# Mutational analysis of a minibinder against acyl-coenzyme A thioesterase 13

The target, acyl-coenzyme A thioesterase 13 from *Crocodylus porosus*, has the sequence: MNRIPSLQSQIRPGPWSDAHRHHTVCLDKALSSVLSIKCLSATPRKIVCEMKVEQDFITEHGTMHGGLTATLIDIVSTAALMNSEKGVLGVSVDMNITYISGAKLGEELQITAQILKQGKHMAFTSVDLTNKATKKLIAQGRHTKFMAY

The starting design is a 76-residue minibinder: SPQKAFARIIAQYLLGLAGYVKAAAENDPGFDPDVEVLKRHLRKLERQVKESEDPDDEDSQAALAAAREALRILES

This is the structural model for those sequences.
């Protein structure tokens, strides 16, 4: 394992590296959750999405797997950057996630990603994961990416 | 449409993943990625876009092109 990302690791999308750091989640479940996302709005600096928590996303403890939460934060914040004026995928430098409460089967989640700052080489984003009906905060993330030009 | 713009972005993201998986498999004989799972989800994305209300719009066509290229990479 390299301690400094290789050129090929800079090509790979962020969800896989960050999901392995926080919670192991199989590729099938991660991709299924991504394809369950419905985009409500997409502007250059903000993306708002929703997703229903389905049975496959639930752990034995009755709440959504933390690795899927990390996947959602990664993909939607990355989508905000790809939809931005510069439109690049980038490479994850850091992702900080605070898991505040569990998401339960059948909940409708709202995923809101915002670009906090987009400089020449670094982009800083935030993501809020909330219950759509109650506004209860499920998780909150910060995602810093290196923008490969 | 926001959903169609998002579909294009997701397809481009998965194309990047496909390229990474292909390159990693070629450079590391011990790397054994679950290519069939990725192919299955790419086909599902393609179906979702084709079955949308307006699959001929620019974003939908870009999403389809990206998904098809990703599948081509994984199958080569």
């Amino acid at each position: 394992m390299n301690r400094i990302p290789s050129l090929q690791s800079q090509i790979r999308p962020g969800p896989w590296s960050d999901a392995h750091r926080h919670h192991t989640v199989c590729l099938d479940k991660a991709l299924s959750s991504v394809l369950s996302i419905k985009c409500l709005s997409a502007t250059p600096r903000k993306i708002v999405c929703e997703m229903k928590v389905e049975q496959d996303f639930i752990t034995e403890h009755g709440t959504m797997h933390g690795g899927l939460t990390a996947t959602l934060i990664d993909i939607v914040s990355t989508a905000a950057l790809m939809n931005s004026e510069k439109g690049v995928l980038g490479v994850s430098v850091d992702m900080n996630i605070t898991y505040i409460s569990g998401a339960k089967l059948g909940e409708e989640l709202q995923i809101t990603a915002q670009i906090l700052k987009q400089g020449k080489h670094m982009a800083f984003t935030s993501v809020d994961l909330t219950n759509k009906a109650t506004k209860k905060l499920i998780a909150q993330g910060r995602h810093t990416k290196f923008m490969a030009y | 449409s926001p959903q169609k713009a998002f579909a294009r972005i997701i397809a481009q993201y998965l194309l990047g993943l496909a390229g990474y998986v292909k390159a990693a498999a070629e450079n590391d004989p011990g790397f054994d990625p679950d290519v069939e799972v990725l192919k299955r989800h790419l086909r599902k994305l393609e179906r979702q876009v084709k079955e949308s209300e307006d699959p001929d719009d620019e974003d939908s066509q870009a999403a389809l092109a990206a998904a098809r290229e990703a599948l081509r990479i994984l199958e080569s």

The site is largely hydrophobic. On the binder's first helix, P2 and Q3 meet the target strand spanning K38 to S41, F6 sits among target I37, C39, C49 and A79, and I10 and Y13 cover target I75. The binder's second helix lies along the target helix bearing L27, D28, L31 and L35, with binder R40 and H41 making polar bonds to D28.

All structures and binding outcomes here come from prediction, and none from experiment. Each design is compared with the parent sequence, meaning the best one so far. Mutations always refer to the binder.

## 1. Q3R, F6V, Y20K

The combination of Q3R, F6V and Y20K is computed to be strongly unfavorable. The design cannot be placed reliably, so only the parent's contacts offer clues. Valine probably underfills the hydrophobic pocket occupied by F6, while the new positive charges arrive beside target K38 and R12.

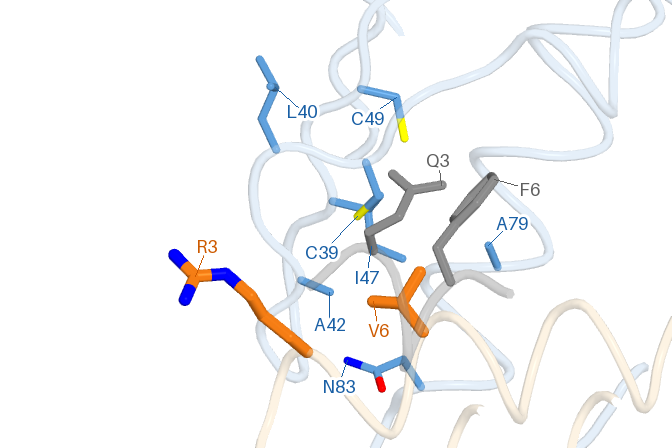
F6V and Q3R are laid onto the parent's pose near target C39, C49 and A79, with old side chains gray, new ones orange and target residues blue. Throughout, dashed lines are the polar contacts of just the one model drawn; the description keeps to bonds found in a majority of the models.

## 2. Y13S, A23P, V37E, K44G

Y13S, A23P, V37E and K44G are heavily disfavored by the calculation, and no dependable pose emerges. Serine gives up the ring that covers target P15, I75, T78 and L89, and E37 brings an acid toward target D28. Proline and glycine may also destabilize their helices.

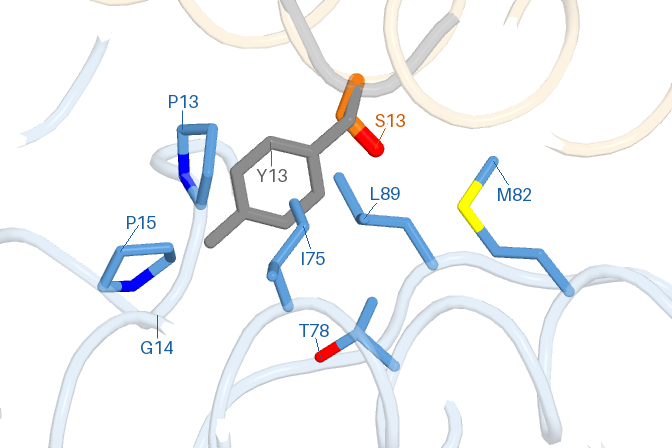
Y13S is overlaid on the parent's pose beside target P15, I75, T78 and L89.

## 3. Q3I, F6M, Q12D, L45F

A design carrying Q3I, F6M, Q12D and L45F is computed to be very unfavorable. Its placement is uncertain. Methionine replaces the rigid ring in the target's C39 pocket with a flexible chain, and aspartate is a poor partner for target M82, but no mutation can be singled out.

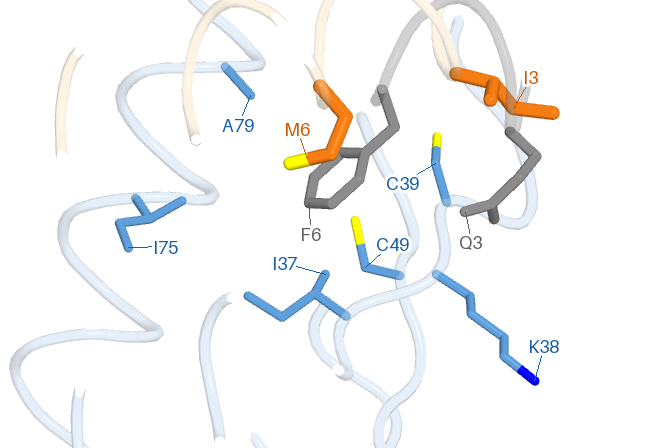
F6M and Q3I are shown with target I37, K38, C39 and A79.

## 4. N27R, E36R

N27R with E36R is favored by the calculation. Neither position holds a steady target contact before or after. The pose shifts, with binder Y13 gaining target L7 and binder L17 leaving target W16. The added positive charge may act indirectly, although the contacts do not establish why the design improves. Both mutations enter the parent sequence.

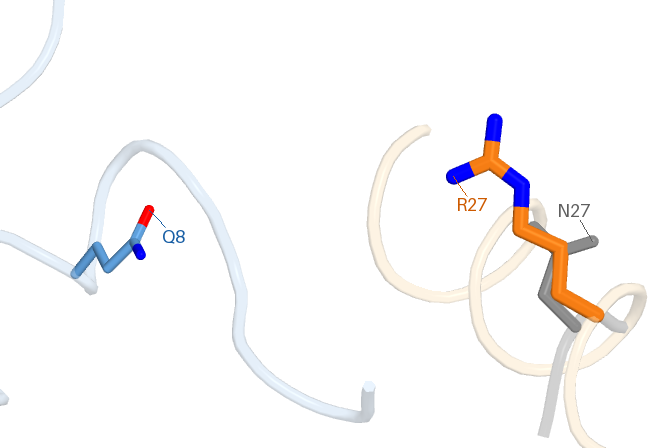
N27R is shown with target Q8.

## 5. L17A, D34H, L38E, K44L

Together, L17A, D34H, L38E and K44L are computed to be highly unfavorable, leaving the binding mode unresolved. In the parent, these positions touch target L7, L27, L31 and L35, respectively. Shortening L17 and placing a charge at position 38 plausibly weaken the cover over these leucines.

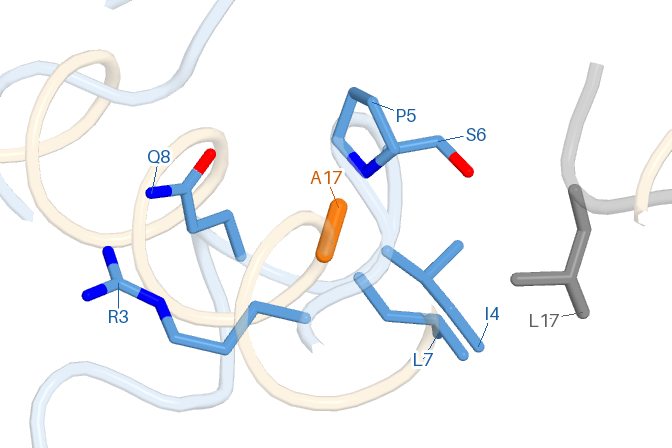
L17A is superimposed on the parent's pose near target S6, L7 and Q8.

## 6. P2Y, Y13R, Y20R, Q48N

The calculation strongly disfavors P2Y, Y13R, Y20R and Q48N as a set. No reliable complex is obtained. Binder Y13 now hydrogen-bonds to target D74 while resting against L7, I75, T78 and L89. Arginine could pair with the acid but probably suits the nonpolar surroundings less well. The shorter N48 may also miss the backbone of target L35, which Q48 reaches.

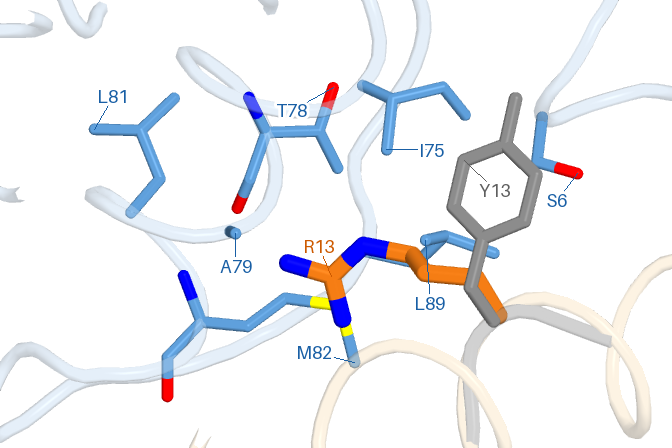
Y13R is laid onto the parent's pose among target I75, T78, M82 and L89.

## 7. Q3W, I10W, D28L, K44M

Q3W, I10W, D28L and K44M prove very unfavorable in the calculation, which finds no convincing placement. Binder I10 fits against target V34 and I75, where tryptophan may be too bulky. Q3W also puts a large ring at the hydrogen bond to the target's C39 backbone.

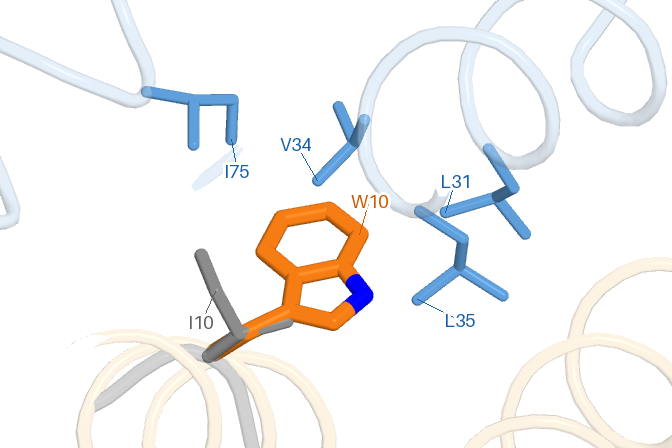
I10W is overlaid on the parent's pose near target L31, V34, L35 and I75.

## 8. F6L, Q12F, V37F, K44I

The set F6L, Q12F, V37F and K44I is sharply disfavored by the calculation. Although every new side chain is hydrophobic, the pose is undetermined. Shape may be the issue: leucine lacks the flat face of F6, and F37 could crowd target L27 and D28, where valine fits.

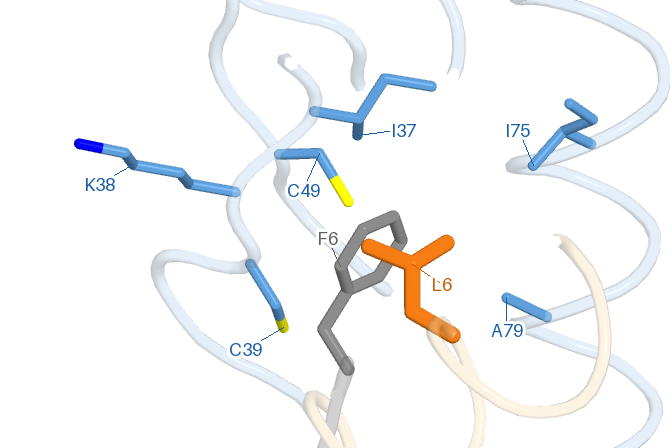
F6L is shown among target I37, C39, C49 and A79.

## 9. R8Y, I10K, D28P, L38A

With R8Y, I10K, D28P and L38A, the computed result is strongly unfavorable and the orientation unclear. Lysine would bury a charge against target V34 and I75, a likely cost. Binder R8 and L38 only graze the target, and binder D28 lies in a loop without steady target contact.

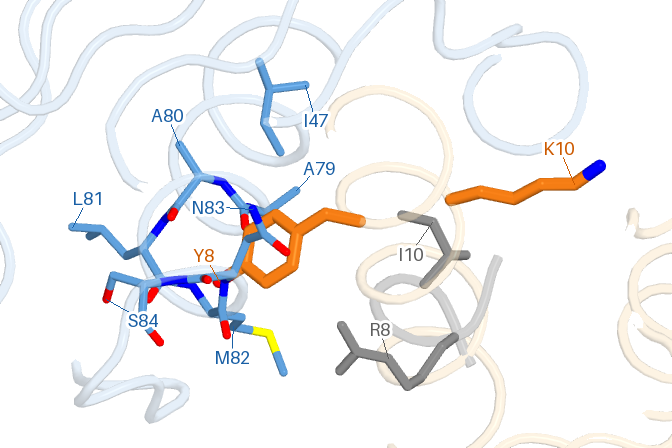
R8Y and I10K are placed on the parent's pose near target A79, M82 and N83.

## 10. P2F, Y13Q, V21A

P2F, Y13Q and V21A are computed to be deeply unfavorable, with no trustworthy pose. Glutamine can still form hydrogen bonds but cannot reproduce the aromatic surface that Y13 presents to target I75 and L89. Phenylalanine may also fit poorly where the compact P2 meets target C39, L40 and S41.

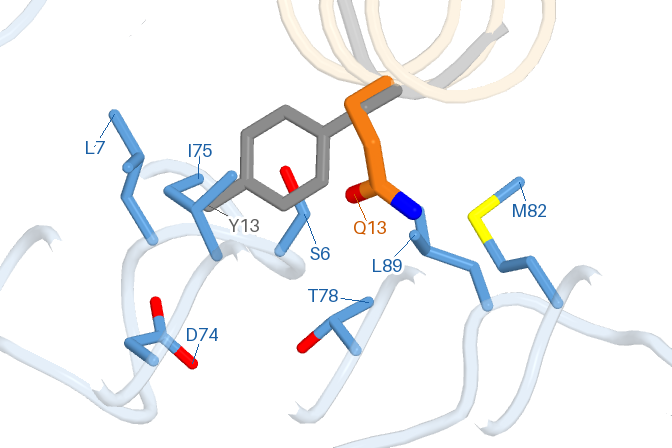
Y13Q is laid onto the parent's pose near target D74, I75, T78 and L89.

## 11. Q3M, L17Y, Y20E

The calculation weighs heavily against Q3M, L17Y and Y20E, and does not settle on a complex. Methionine lacks the amide of Q3, the residue bonded to the target's C39 backbone. The other mutations put a larger ring against target L7 and a charge against target I4, either of which could contribute.

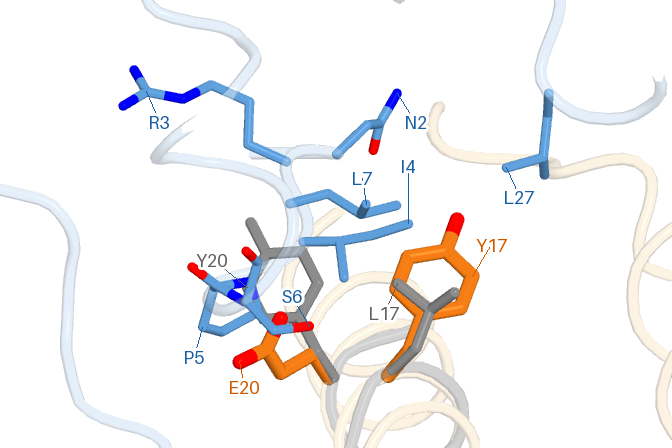
Y20E and L17Y are overlaid on the parent's pose beside target I4 and L7.

## 12. L17V, Q48W

Pairing L17V with Q48W is computed to be strongly unfavorable. The binder's position is again uncertain. Valine has less reach toward target L7 and is less suited to a helix, while tryptophan replaces the amide that probably supplies the bond to the target's L35 backbone.

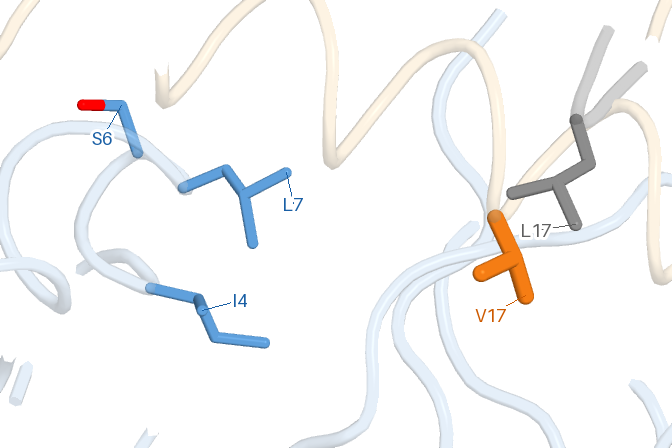
L17V is shown with target I4, S6 and L7.

## 13. F31Y, K44R, L45F

F31Y, K44R and L45F are strongly favored by the calculation. Binder R44 and F45 both retain contact with target L35, Y31 has no steady partner, and binder P2 loses target C39. The broader side chains may cover L35 better, but the contacts hardly explain so large a gain. L45F also appears in design 3, so its company evidently matters. All three mutations are carried forward.

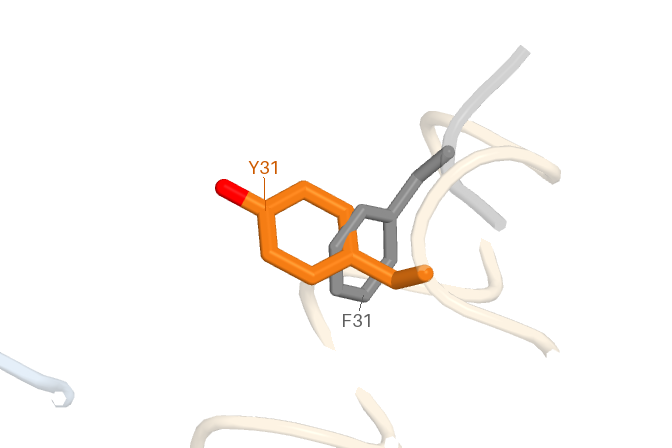
F31Y is shown with the old binder laid onto the new pose and no target residue near enough to draw.

## 14. Q12M, Y13D, V37A

Q12M, Y13D and V37A are computed to be unfavorable. Binder Y13 had contacted target W16 and I75 and hydrogen-bonded to D74, whereas aspartate only brushes the area and loses the bond. M12 makes lighter contact with target M82, and A37 keeps target D28 but loses L27. A new contact between binder P33 and target T24 apparently fails to compensate.

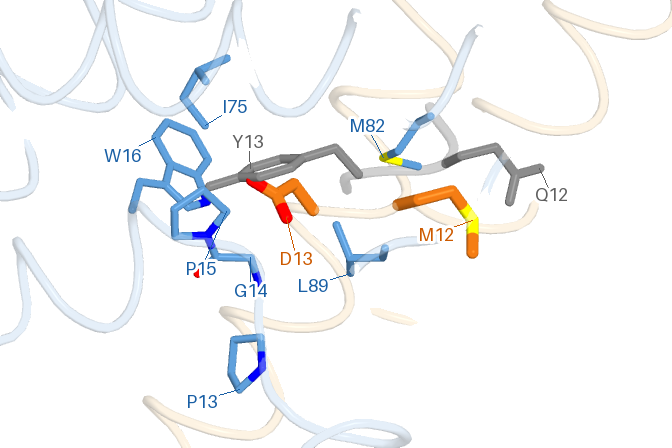
Y13D and Q12M are shown with target W16, I75, M82 and L89.

## 15. Q3E, F45I

Q3E with F45I is heavily disfavored by the calculation, and no credible pose remains. Glutamate keeps the shape of glutamine but cannot donate a side-chain hydrogen bond, which may matter at the target's C39 backbone. Isoleucine also offers target L35 less surface than phenylalanine does.

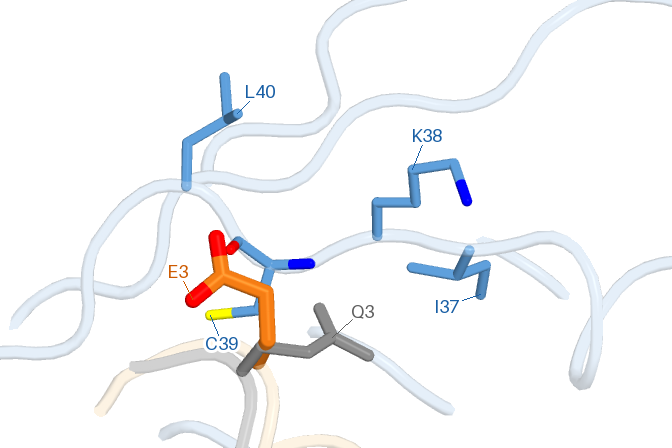
Q3E is laid onto the parent's pose beside target K38, C39 and L40.

## 16. A5I, G16A, Y20R, D32L

The combination of A5I, G16A, Y20R and D32L is computed to be favorable. Where Y20 only skimmed target G14, R20 lies against target Q8 and hydrogen-bonds to its backbone. Binder Y13 also engages Q8, and binder P2 regains target C39. I5 lightly touches target A42 and N83, A16 lightly touches Q8 and L89, and L32 has no steady contact.

The bonds around Q8 and a helix steadied by alanine are plausible causes, though neither is isolated and Y20R also occurs in the disfavored design 6. This design becomes the parent sequence.

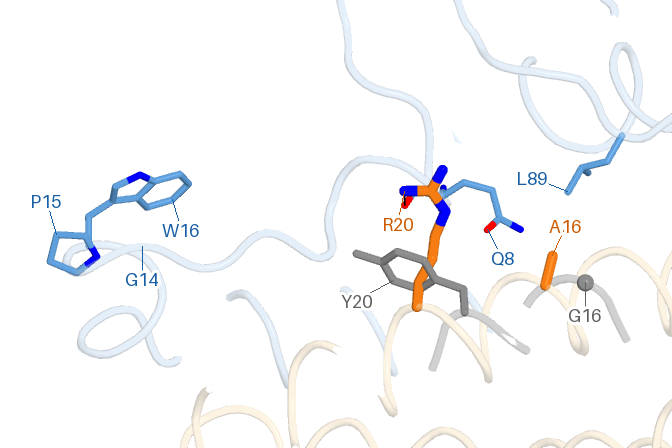
Y20R and G16A are shown with target Q8, G14 and L89.

## 17. L14N, Y31E

L14N and Y31E are computed to be strongly unfavorable. In the current parent, binder Y31 rests against target I11 and R12 and hydrogen-bonds to the R12 backbone. Glutamate keeps none of this, and N14 loses a light contact with target L31. Binder Y13 and R20 also lose contacts with target Q8, although binder H41 gains target L35. The ring may help hold this part of the target in place.

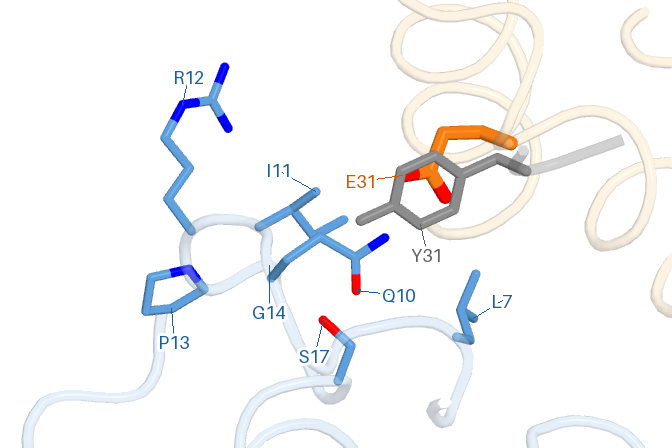
Y31E is shown near target I11, R12 and P13.

## 18. P2A, F6M

The calculation strongly disfavors P2A with F6M. A2 makes only glancing contacts, and M6 retains target A79 but loses I37, C39 and C49. The pose shifts, taking binder Y13 away from target L7 and Q8. New contacts with target H20, H23 and T24 appear not to offset the vacated pocket.

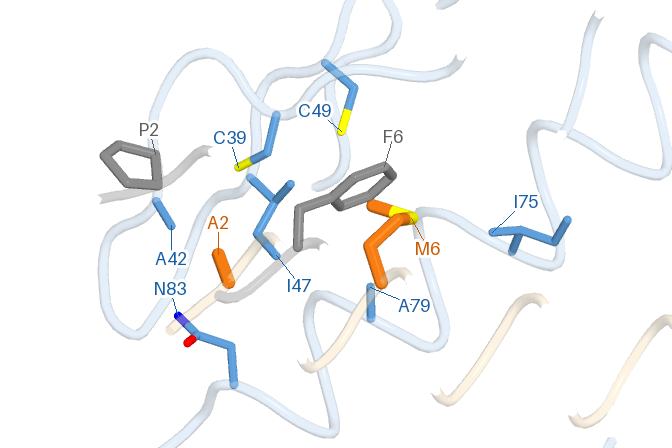
F6M and P2A are shown with target C39, A42, C49 and A79.

## The resulting design and the preferences of the site

Design 16 is the best overall, with a confidently predicted interface and a large computed advantage over the start. It carries A5I, G16A, Y20R, N27R, F31Y, D32L, E36R, K44R and L45F.

Its sequence is: SPQKIFARIIAQYLLALAGRVKAAAERDPGYLPDVRVLKRHLRRFERQVKESEDPDDEDSQAALAAAREALRILES

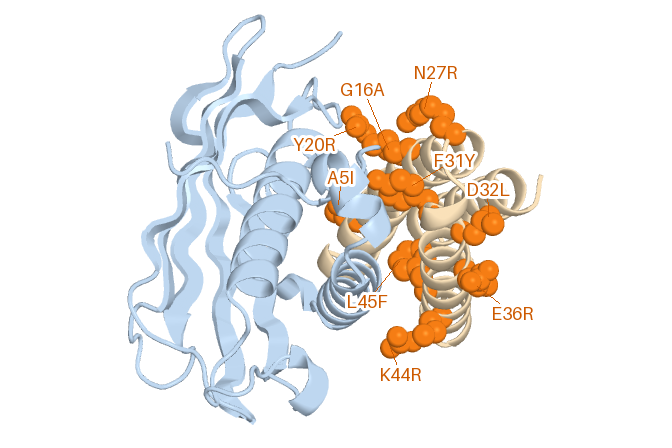
The whole final complex is shown with the target pale blue, the binder pale orange and side chains that differ from the start as orange spheres.

Because mutations always come in groups, preferences at individual positions remain inferences. On the binder's first helix, the predictions favor a compact P2 and an amide at Q3 against the target strand, with F6 filling the pocket around target C39. Aliphatic I9, I10 and L17 cover nonpolar surface. Y13 supplies both a ring for target I75 and L89 and a hydrogen bond to D74, while R20 reaches the target's Q8 backbone.

On the second helix, they favor Y31 against target I11 and R12, a modest V37 beside L27, and R44, F45 and Q48 around L35. Binder R40 and H41 bond to target D28 at both the start and the end, but are never varied.

The predictions argue against removing the rings at binder positions 6, 13 and 31, placing bulk or charge at position 10, and giving up the amides at positions 3 and 48. Added hydrophobicity is not enough by itself: the favored designs preserve the central aromatic and aliphatic side chains and vary the positions around them.